The starting design, a 91-residue minibinder, lays its first and fourth helices against a lysozyme inhibitor LprI N-terminal domain-containing protein from a gill symbiont of Solemya pervernicosa.

Target: MVSDYDARLAQEINEVSKEVDVFYGGLIETKESDRMYSKYKDKYIQIEVDIRSLLVQNKKRPLNSESSNVIEKTLNKWLKYKKAHSDTNAYKTGLAKIHRTRFTRHFSAMTAAEEAKKLTQKTN

Starting binder: DDEEEEEFIKALARLLSKHFGVDESFFEAFVKAGDKDDDKLVIMLATMFRAQFGDGGDDDDDDDDDEIYKYLIRELIRIIREYIRRKKKKQ

A model of the two together, with the target as the first chain:
Amino acid sequence: MVSDYDARLAQEINEVSKEVDVFYGGLIETKESDRMYSKYKDKYIQIEVDIRSLLVQNKKRPLNSESSNVIEKTLNKWLKYKKAHSDTNAYKTGLAKIHRTRFTRHFSAMTAAEEAKKLTQKTN
Amino acid sequence: DDEEEEEFIKALARLLSKHFGVDESFFEAFVKAGDKDDDKLVIMLATMFRAQFGDGGDDDDDDDDDEIYKYLIRELIRIIREYIRRKKKKQ
Repeated sequence: MVSDYDARLAQEINEVSKEVDVFYGGLIETKESDRMYSKYKDKYIQIEVDIRSLLVQNKKRPLNSESSNVIEKTLNKWLKYKKAHSDTNAYKTGLAKIHRTRFTRHFSAMTAAEEAKKLTQKTN
Repeated sequence: DDEEEEEFIKALARLLSKHFGVDESFFEAFVKAGDKDDDKLVIMLATMFRAQFGDGGDDDDDDDDDEIYKYLIRELIRIIREYIRRKKKKQ
């Protein structure tokens, strides 16, 4: 059994994915010596709130434990990388590119799972 | 009808190609090979995703990425099973 397709949730997943991609794009374009954590603190908080909102919305739907687990893993990884940035007050380009790709995979999994539900509903 | 099943598999292949860069023909072959046996389908999908994502980024965070694959695969299997269930009711 799977939950029904939720177009609002799918749109929000895409929006948060773009926010994370913009975050890393801006970070990578910034000189490494200028990536002190304080410059990004508000952006980290904004994206954390948006990921938590995805998690809360997804948990309200029945039969969504797998998607909730994916969102929860994504939130934990965001918080882990935020803490690492705060602790070291730095973010090297090579590591930022790796982390950007990991988040792309996380959000792609969320989006693919939600959009795939659409395919089962077209046969009704 | 076999045409409806083929269209579903192709739509799913396009979706996965769009998000993960998977070759549509390769994915279609995998799903068709396993579509009558849920356990075989799980193994084939897991193998496909592991080949596409698991080997290139194996550092200290890759355990979380493996869990994302597992969750995606389980969700896709549920979706495929729901499609098959609805098709049986349609007869």

Helix 1 covers the target from Ser108 to Leu119, while helix 4 sets aspartates against the target's Lys77, Lys80 and Arg102. All structures and binding effects here are computed predictions, not measurements.

Each mutant is built on and compared with the best design so far, the template. Mutated residues belong to the binder, and their partners to the target.

Leu15 rests on Glu115 and Ala116, and Glu82 grazes Thr120. Would L15I with E82Q be considered affinity-maturing? Yes, predicted affinity rises, and this becomes the template. Ile15 meets Ala116 and Leu119, and Gln82 hydrogen-bonds to Val2's backbone. Either a better nonpolar fit or the new bond could be responsible.

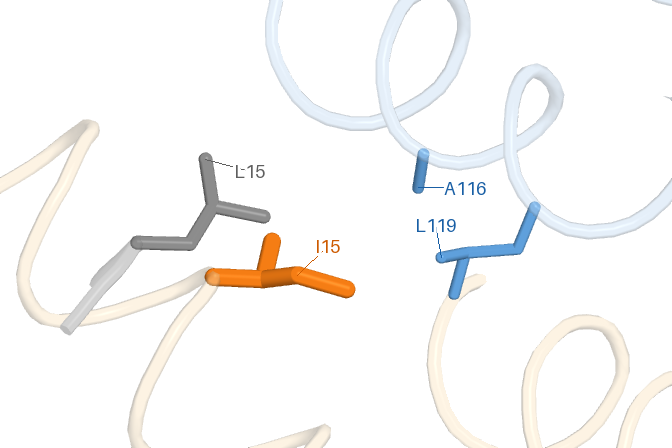
L15I beside Ala116 and Leu119, with the old side chain gray, the new one orange and target residues blue. Only one of the repeated predictions is pictured each time, with dashes for its possible hydrogen bonds; the text counts only contacts that most of the models share.

Ile15 sits on Ala116 and Leu119, Arg78 pairs with Glu66, and Gln82 bonds to Val2. Is I15K with R78H and Q82M a gain or a loss? Seemingly a loss, by prediction. Lys15 forms a salt bridge with Glu115 but leaves Ala116, while His78 and Met82 give up the old polar links, perhaps a poor trade.

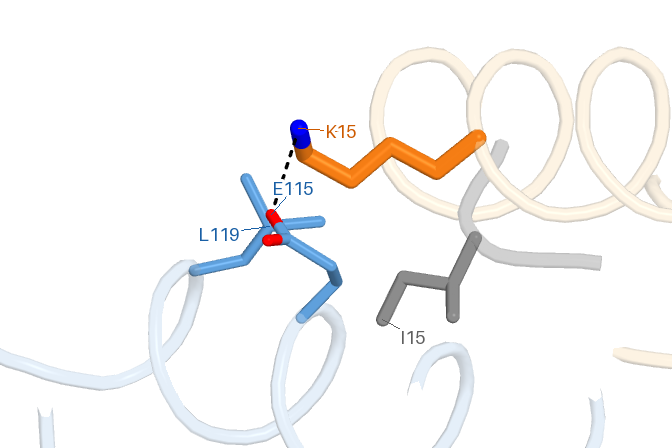
I15K with the target's Glu115 and Leu119.

Tyr69 brushes Arg105, Tyr71 lies along Glu66, Asn69, Val70 and Lys73, and Tyr83 touches Leu119. Do Y69M, Y71W and Y83F make a better, worse or equivalent binder? A better predicted binder, and the new template. Met69 and Phe83 contribute little contact, but Trp71 spans Glu66, Ser67, Val70, Ala109, Met110 and Ala113. Its larger ring plausibly fills the groove between target helices, though it is not tested alone.

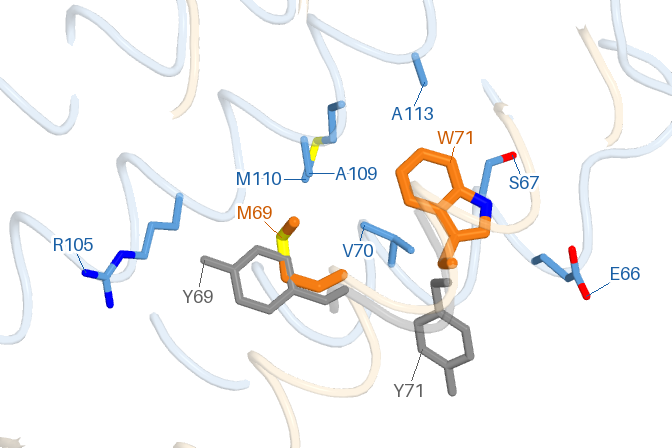
Y71W and Y69M with the target's Val70, Arg105, Ala109, Met110 and Ala113.

Ile43 and Gly56 have no steady partner, and Glu67 skims Lys73. With I43D, G56D and E67A, does binding drop? No, it is predicted to climb, and all three mutations join the template. Asp56 reaches Ile98 and pairs with Arg102, Ala67 settles against Lys73, and Asp43 makes no lasting contact. Added negative charge may suit this basic patch.

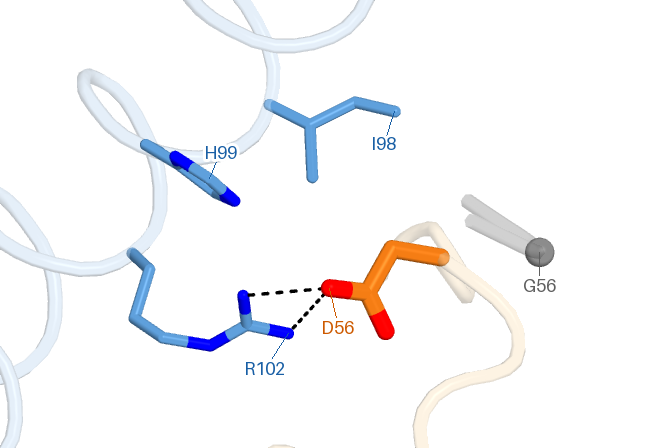
G56D with the target's Ile98, His99 and Arg102.

Asp64 forms salt bridges with Lys73 and Lys77, while Arg86 hardly reaches Asn124. How would you describe the impact of D64V with R86Q? Strongly negative, the prediction says. Gln86 only grazes Thr120. Val64 still touches the lysines but cannot balance their charge, a likely cost.

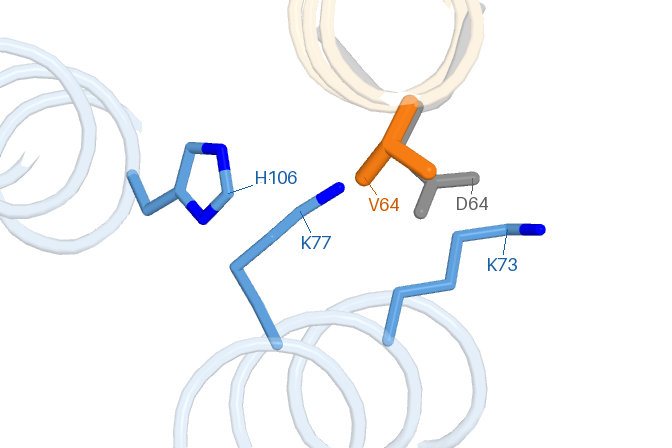
D64V with the target's Lys73, Lys77 and His106.

Phe53 leans on Arg105, and Asp61 pairs with Lys77, Lys80 and Arg102 and hydrogen-bonds to Tyr81. Would F53N with D61E mature affinity? No, predicted affinity erodes. Glu61 keeps those partners, whereas Asn53 scarcely reaches Arg105. Losing the ring against the arginine may matter, as may the lapsed bridge from binder Asp58 to Lys80.

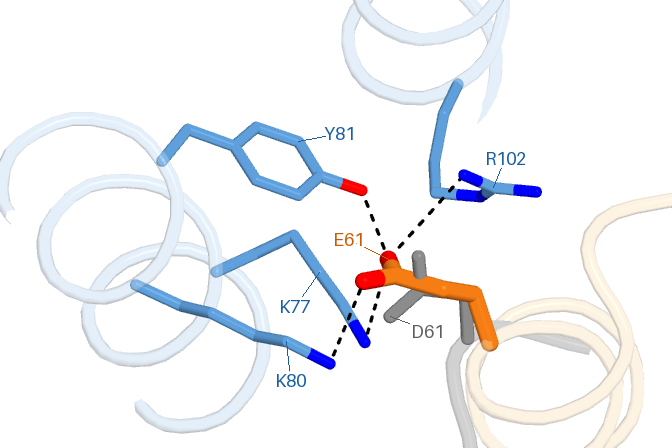
D61E with the target's Lys77, Lys80, Tyr81 and Arg102.

Gly57 and Lys87 lack stable contacts, and Asp64 pairs with Lys73 and Lys77. Is G57H with D64V and K87V a gain or a loss? A predicted loss. His57 and Val87 find no partner, and Val64 again forfeits the salt bridges, strengthening the case for charge here.

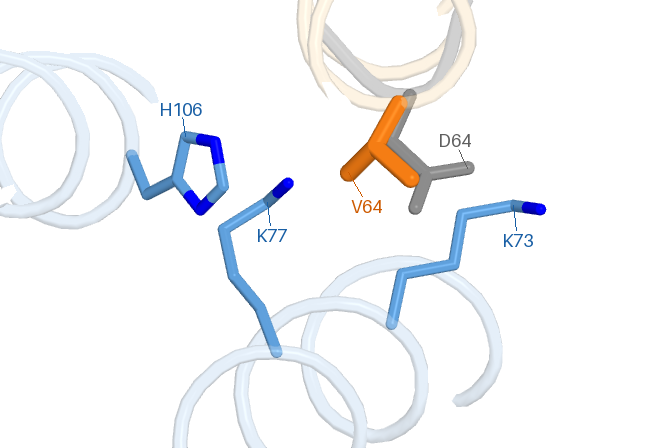
D64V with the target's Lys73, Lys77 and His106.

Ile15 covers Ala112, Glu115, Ala116 and Leu119, Asp60 skirts Lys77 and Lys80, and Ile68 meets Val70, Lys73 and His106. Evaluate I15L, D60E and I68L: better, worse or equivalent? A much worse predicted binder. Leu15 loses Leu119, Glu60 touches nothing steadily, and Leu68 trades Lys73 for Arg105 and Ala109. Isoleucine and leucine are equal in size, so branching may matter.

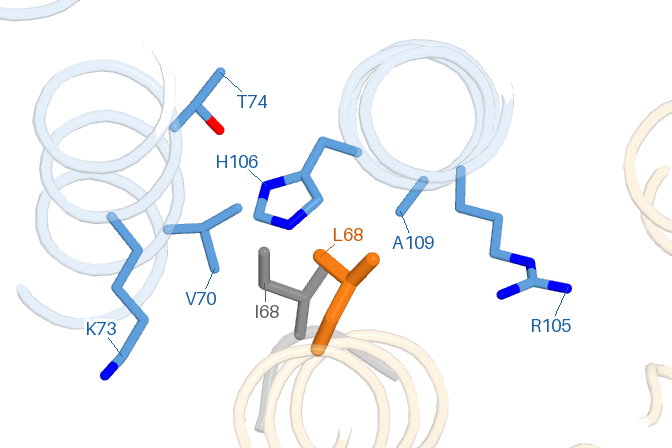
I68L with the target's Val70, Lys73, Arg105, His106 and Ala109.

Lys18 pairs with Glu115, Gln82 now just brushes Met1 and Val2, and Phe83 grazes Thr123. With K18I, Q82W and F83H, does binding drop? No, it is predicted to hold about steady, and the template stays. Trp82 covers Met1, Val2 and Thr120, and His83 bonds to Leu119's backbone. These gains may be offset as Ile18 loses its partner and binder Phe8 and Ala11 leave Leu119.

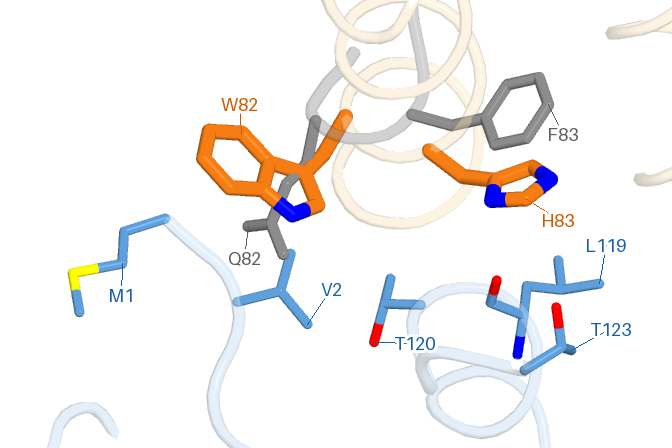
Q82W and F83H with the target's Met1, Val2, Leu119 and Thr120.

Asp65 pairs with Arg102 and hydrogen-bonds to His106, while Ile79 touches Val2 and Ala116. What is the likely impact of D65E with I79V? Negative, as modelled. Val79 keeps its partners and adds Thr120. Glu65 moves its salt bridge to Arg105, suggesting that the shorter acid suits Arg102 better.

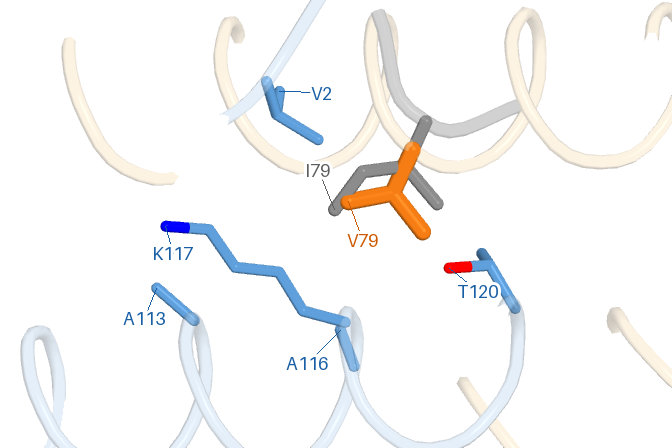
I79V with the target's Val2, Ala116 and Thr120.

Asp65 engages Arg102 and His106, and Ile68 rests on Val70, Lys73 and His106. Would D65E with I68V be affinity-maturing? No, computed affinity falls. Glu65 pairs with Lys77 and Arg105 instead of Arg102, and the smaller Val68 loses Lys73. Either change could be the cause.

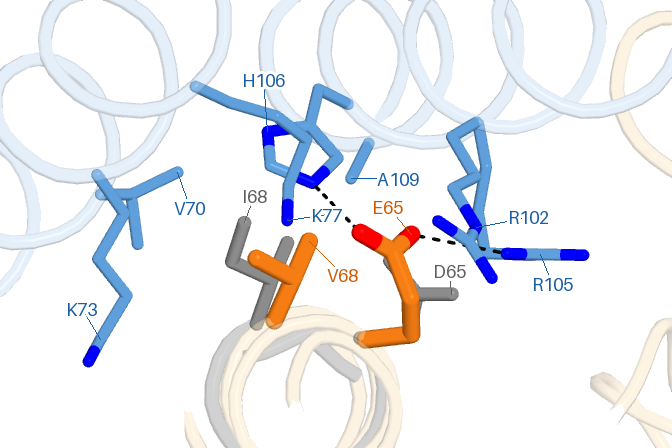
I68V and D65E with the target's Val70, Lys73, Lys77, Arg102, Arg105 and His106.

Ala67 touches Lys73, Leu72 covers Ala109, Ala112 and Ala113, and Glu75 pairs with Lys117 near the like-charged Glu66. Is A67G with L72N and E75L a gain or a loss? A large predicted loss. Gly67 nearly loses Lys73, Asn72 retains only Ala109, bonding to its backbone, and Leu75 swaps its salt bridge for contact with Glu66 and Ala113. A polar amide probably suits the alanine patch poorly, and glycine may loosen the helix.

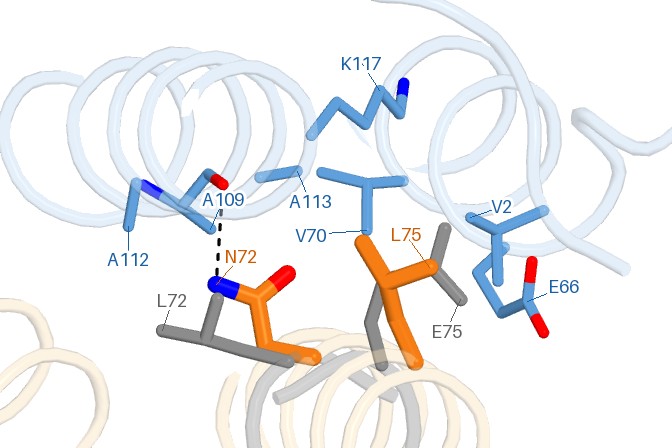
E75L and L72N with the target's Glu66, Ala109, Ala112, Ala113 and Lys117.

Asp58 pairs with Lys80, and Asp61 engages Lys77, Lys80, Tyr81 and Arg102. Do D58K and D61S give a better, worse or equivalent binder? Worse, by prediction. Neither new residue holds a contact, presumably because serine is short and neutral and lysine is repelled by this positive surface.

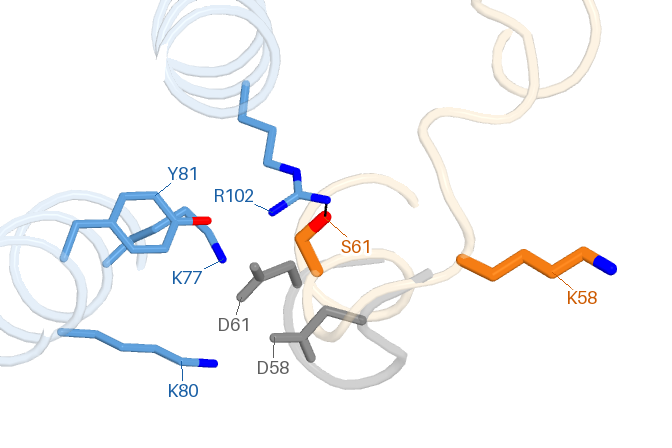
D61S and D58K with the target's Lys77, Lys80, Tyr81 and Arg102.

Ala11 sits against Leu119, and Asp58 pairs with Lys80. With A11Y and D58W, does binding drop? Yes, predicted binding drops sharply. Tyr11 keeps Leu119 and bonds to Glu115's backbone, but Trp58 finds no partner, and binder Asp56 lets go of Ile98 and Arg102. A disturbed acidic loop may outweigh the new bond.

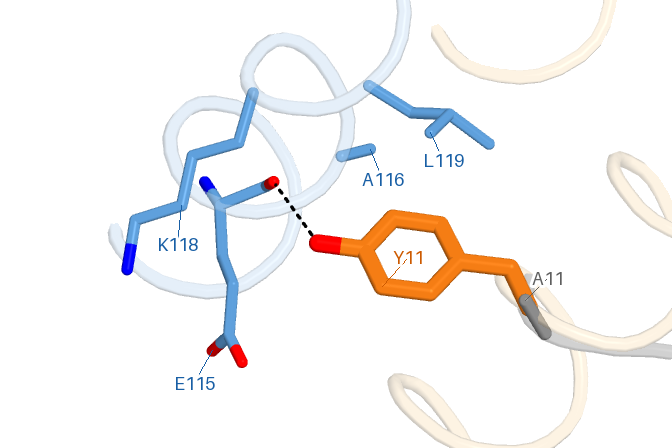
A11Y with the target's Glu115, Ala116, Lys118 and Leu119.

Phe20 lies on Ser108 and Ala109, and Ala67 on Lys73. How would F20W with A67M affect binding? Negatively, the prediction suggests. Both larger residues keep the same partners, while binder His19 loses its packing on Ser108 and Glu115. The added bulk may displace neighbours without earning anything.

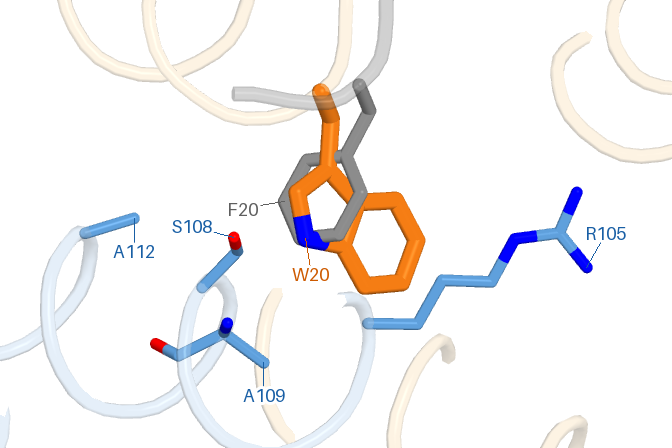
F20W with the target's Arg105, Ser108, Ala109 and Ala112.

Leu12 contacts Ala116 and Leu119, and Asp64 bridges Lys73 and Lys77. Would L12Y with D64E mature affinity? No, predicted affinity erodes badly. Tyr12 keeps the same partners, but Glu64 holds only Lys77. Charge alone may be insufficient at position 64, although tyrosine's bulk could also be at fault.

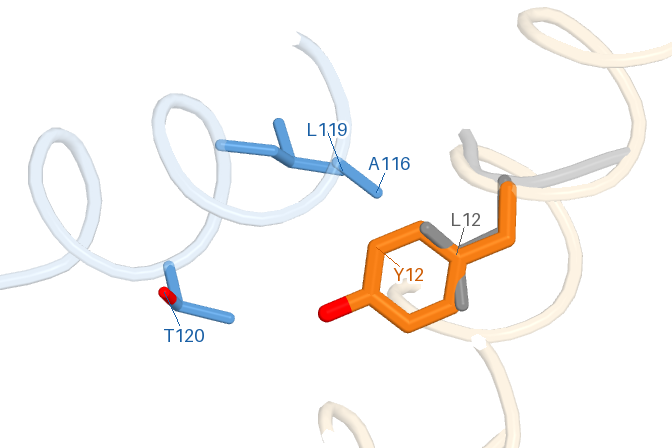
L12Y with the target's Ala116, Leu119 and Thr120.

Asp58 pairs with Lys80, and Asp64 with Lys73 and Lys77. Is D58W with D64Q a gain or a loss? A heavy predicted loss. Trp58 lies against Arg105, and Gln64 merely touches Lys73. Neither can form a salt bridge, which probably explains the decline.

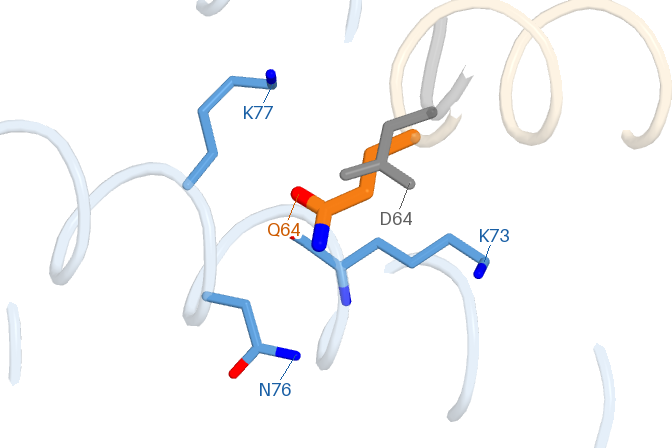
D64Q with the target's Lys73, Asn76 and Lys77.

The best design overall carries L15I, I43D, G56D, E67A, Y69M, Y71W, E82Q and Y83F. It is predicted to bind far better than the start, with a confidently modelled interface.

Final binder: DDEEEEEFIKALARILSKHFGVDESFFEAFVKAGDKDDDKLVDMLATMFRAQFGDDGDDDDDDDDDAIMKWLIRELIRIIRQFIRRKKKKQ

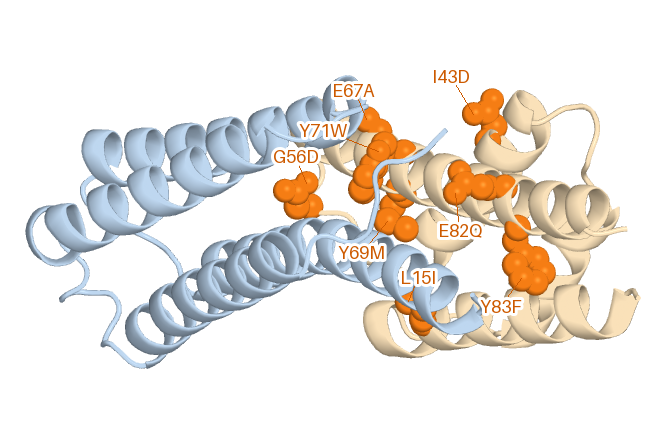
The final complex, with the target pale blue, the binder pale orange and side chains that differ from the start as orange spheres.

The predictions favor acids against the target's Lys73, Lys77, Lys80 and Arg102, supplied by binder aspartates at 56, 58, 61, 62, 64 and 65. Every mutant replacing Asp64 or Asp65 fares worse, even with glutamate, so reach appears to count alongside charge.

They also favor nonpolar cover over the target's Val70, Ala109, Ala112, Ala113, Ala116 and Leu119: tryptophan at binder position 71, isoleucine at 15 and 68, and leucine at 12 and 72. Around the edges, binder Phe53 rests on Arg105, while Glu75 and Arg78 complement Lys117 and Glu66.

The changes to avoid, by these predictions, are removing or reversing charge at the basic patch, putting polar residues on the alanine patch, and enlarging binder positions 11, 12 and 20. Because mutations always come in groups, each single-position preference remains an inference.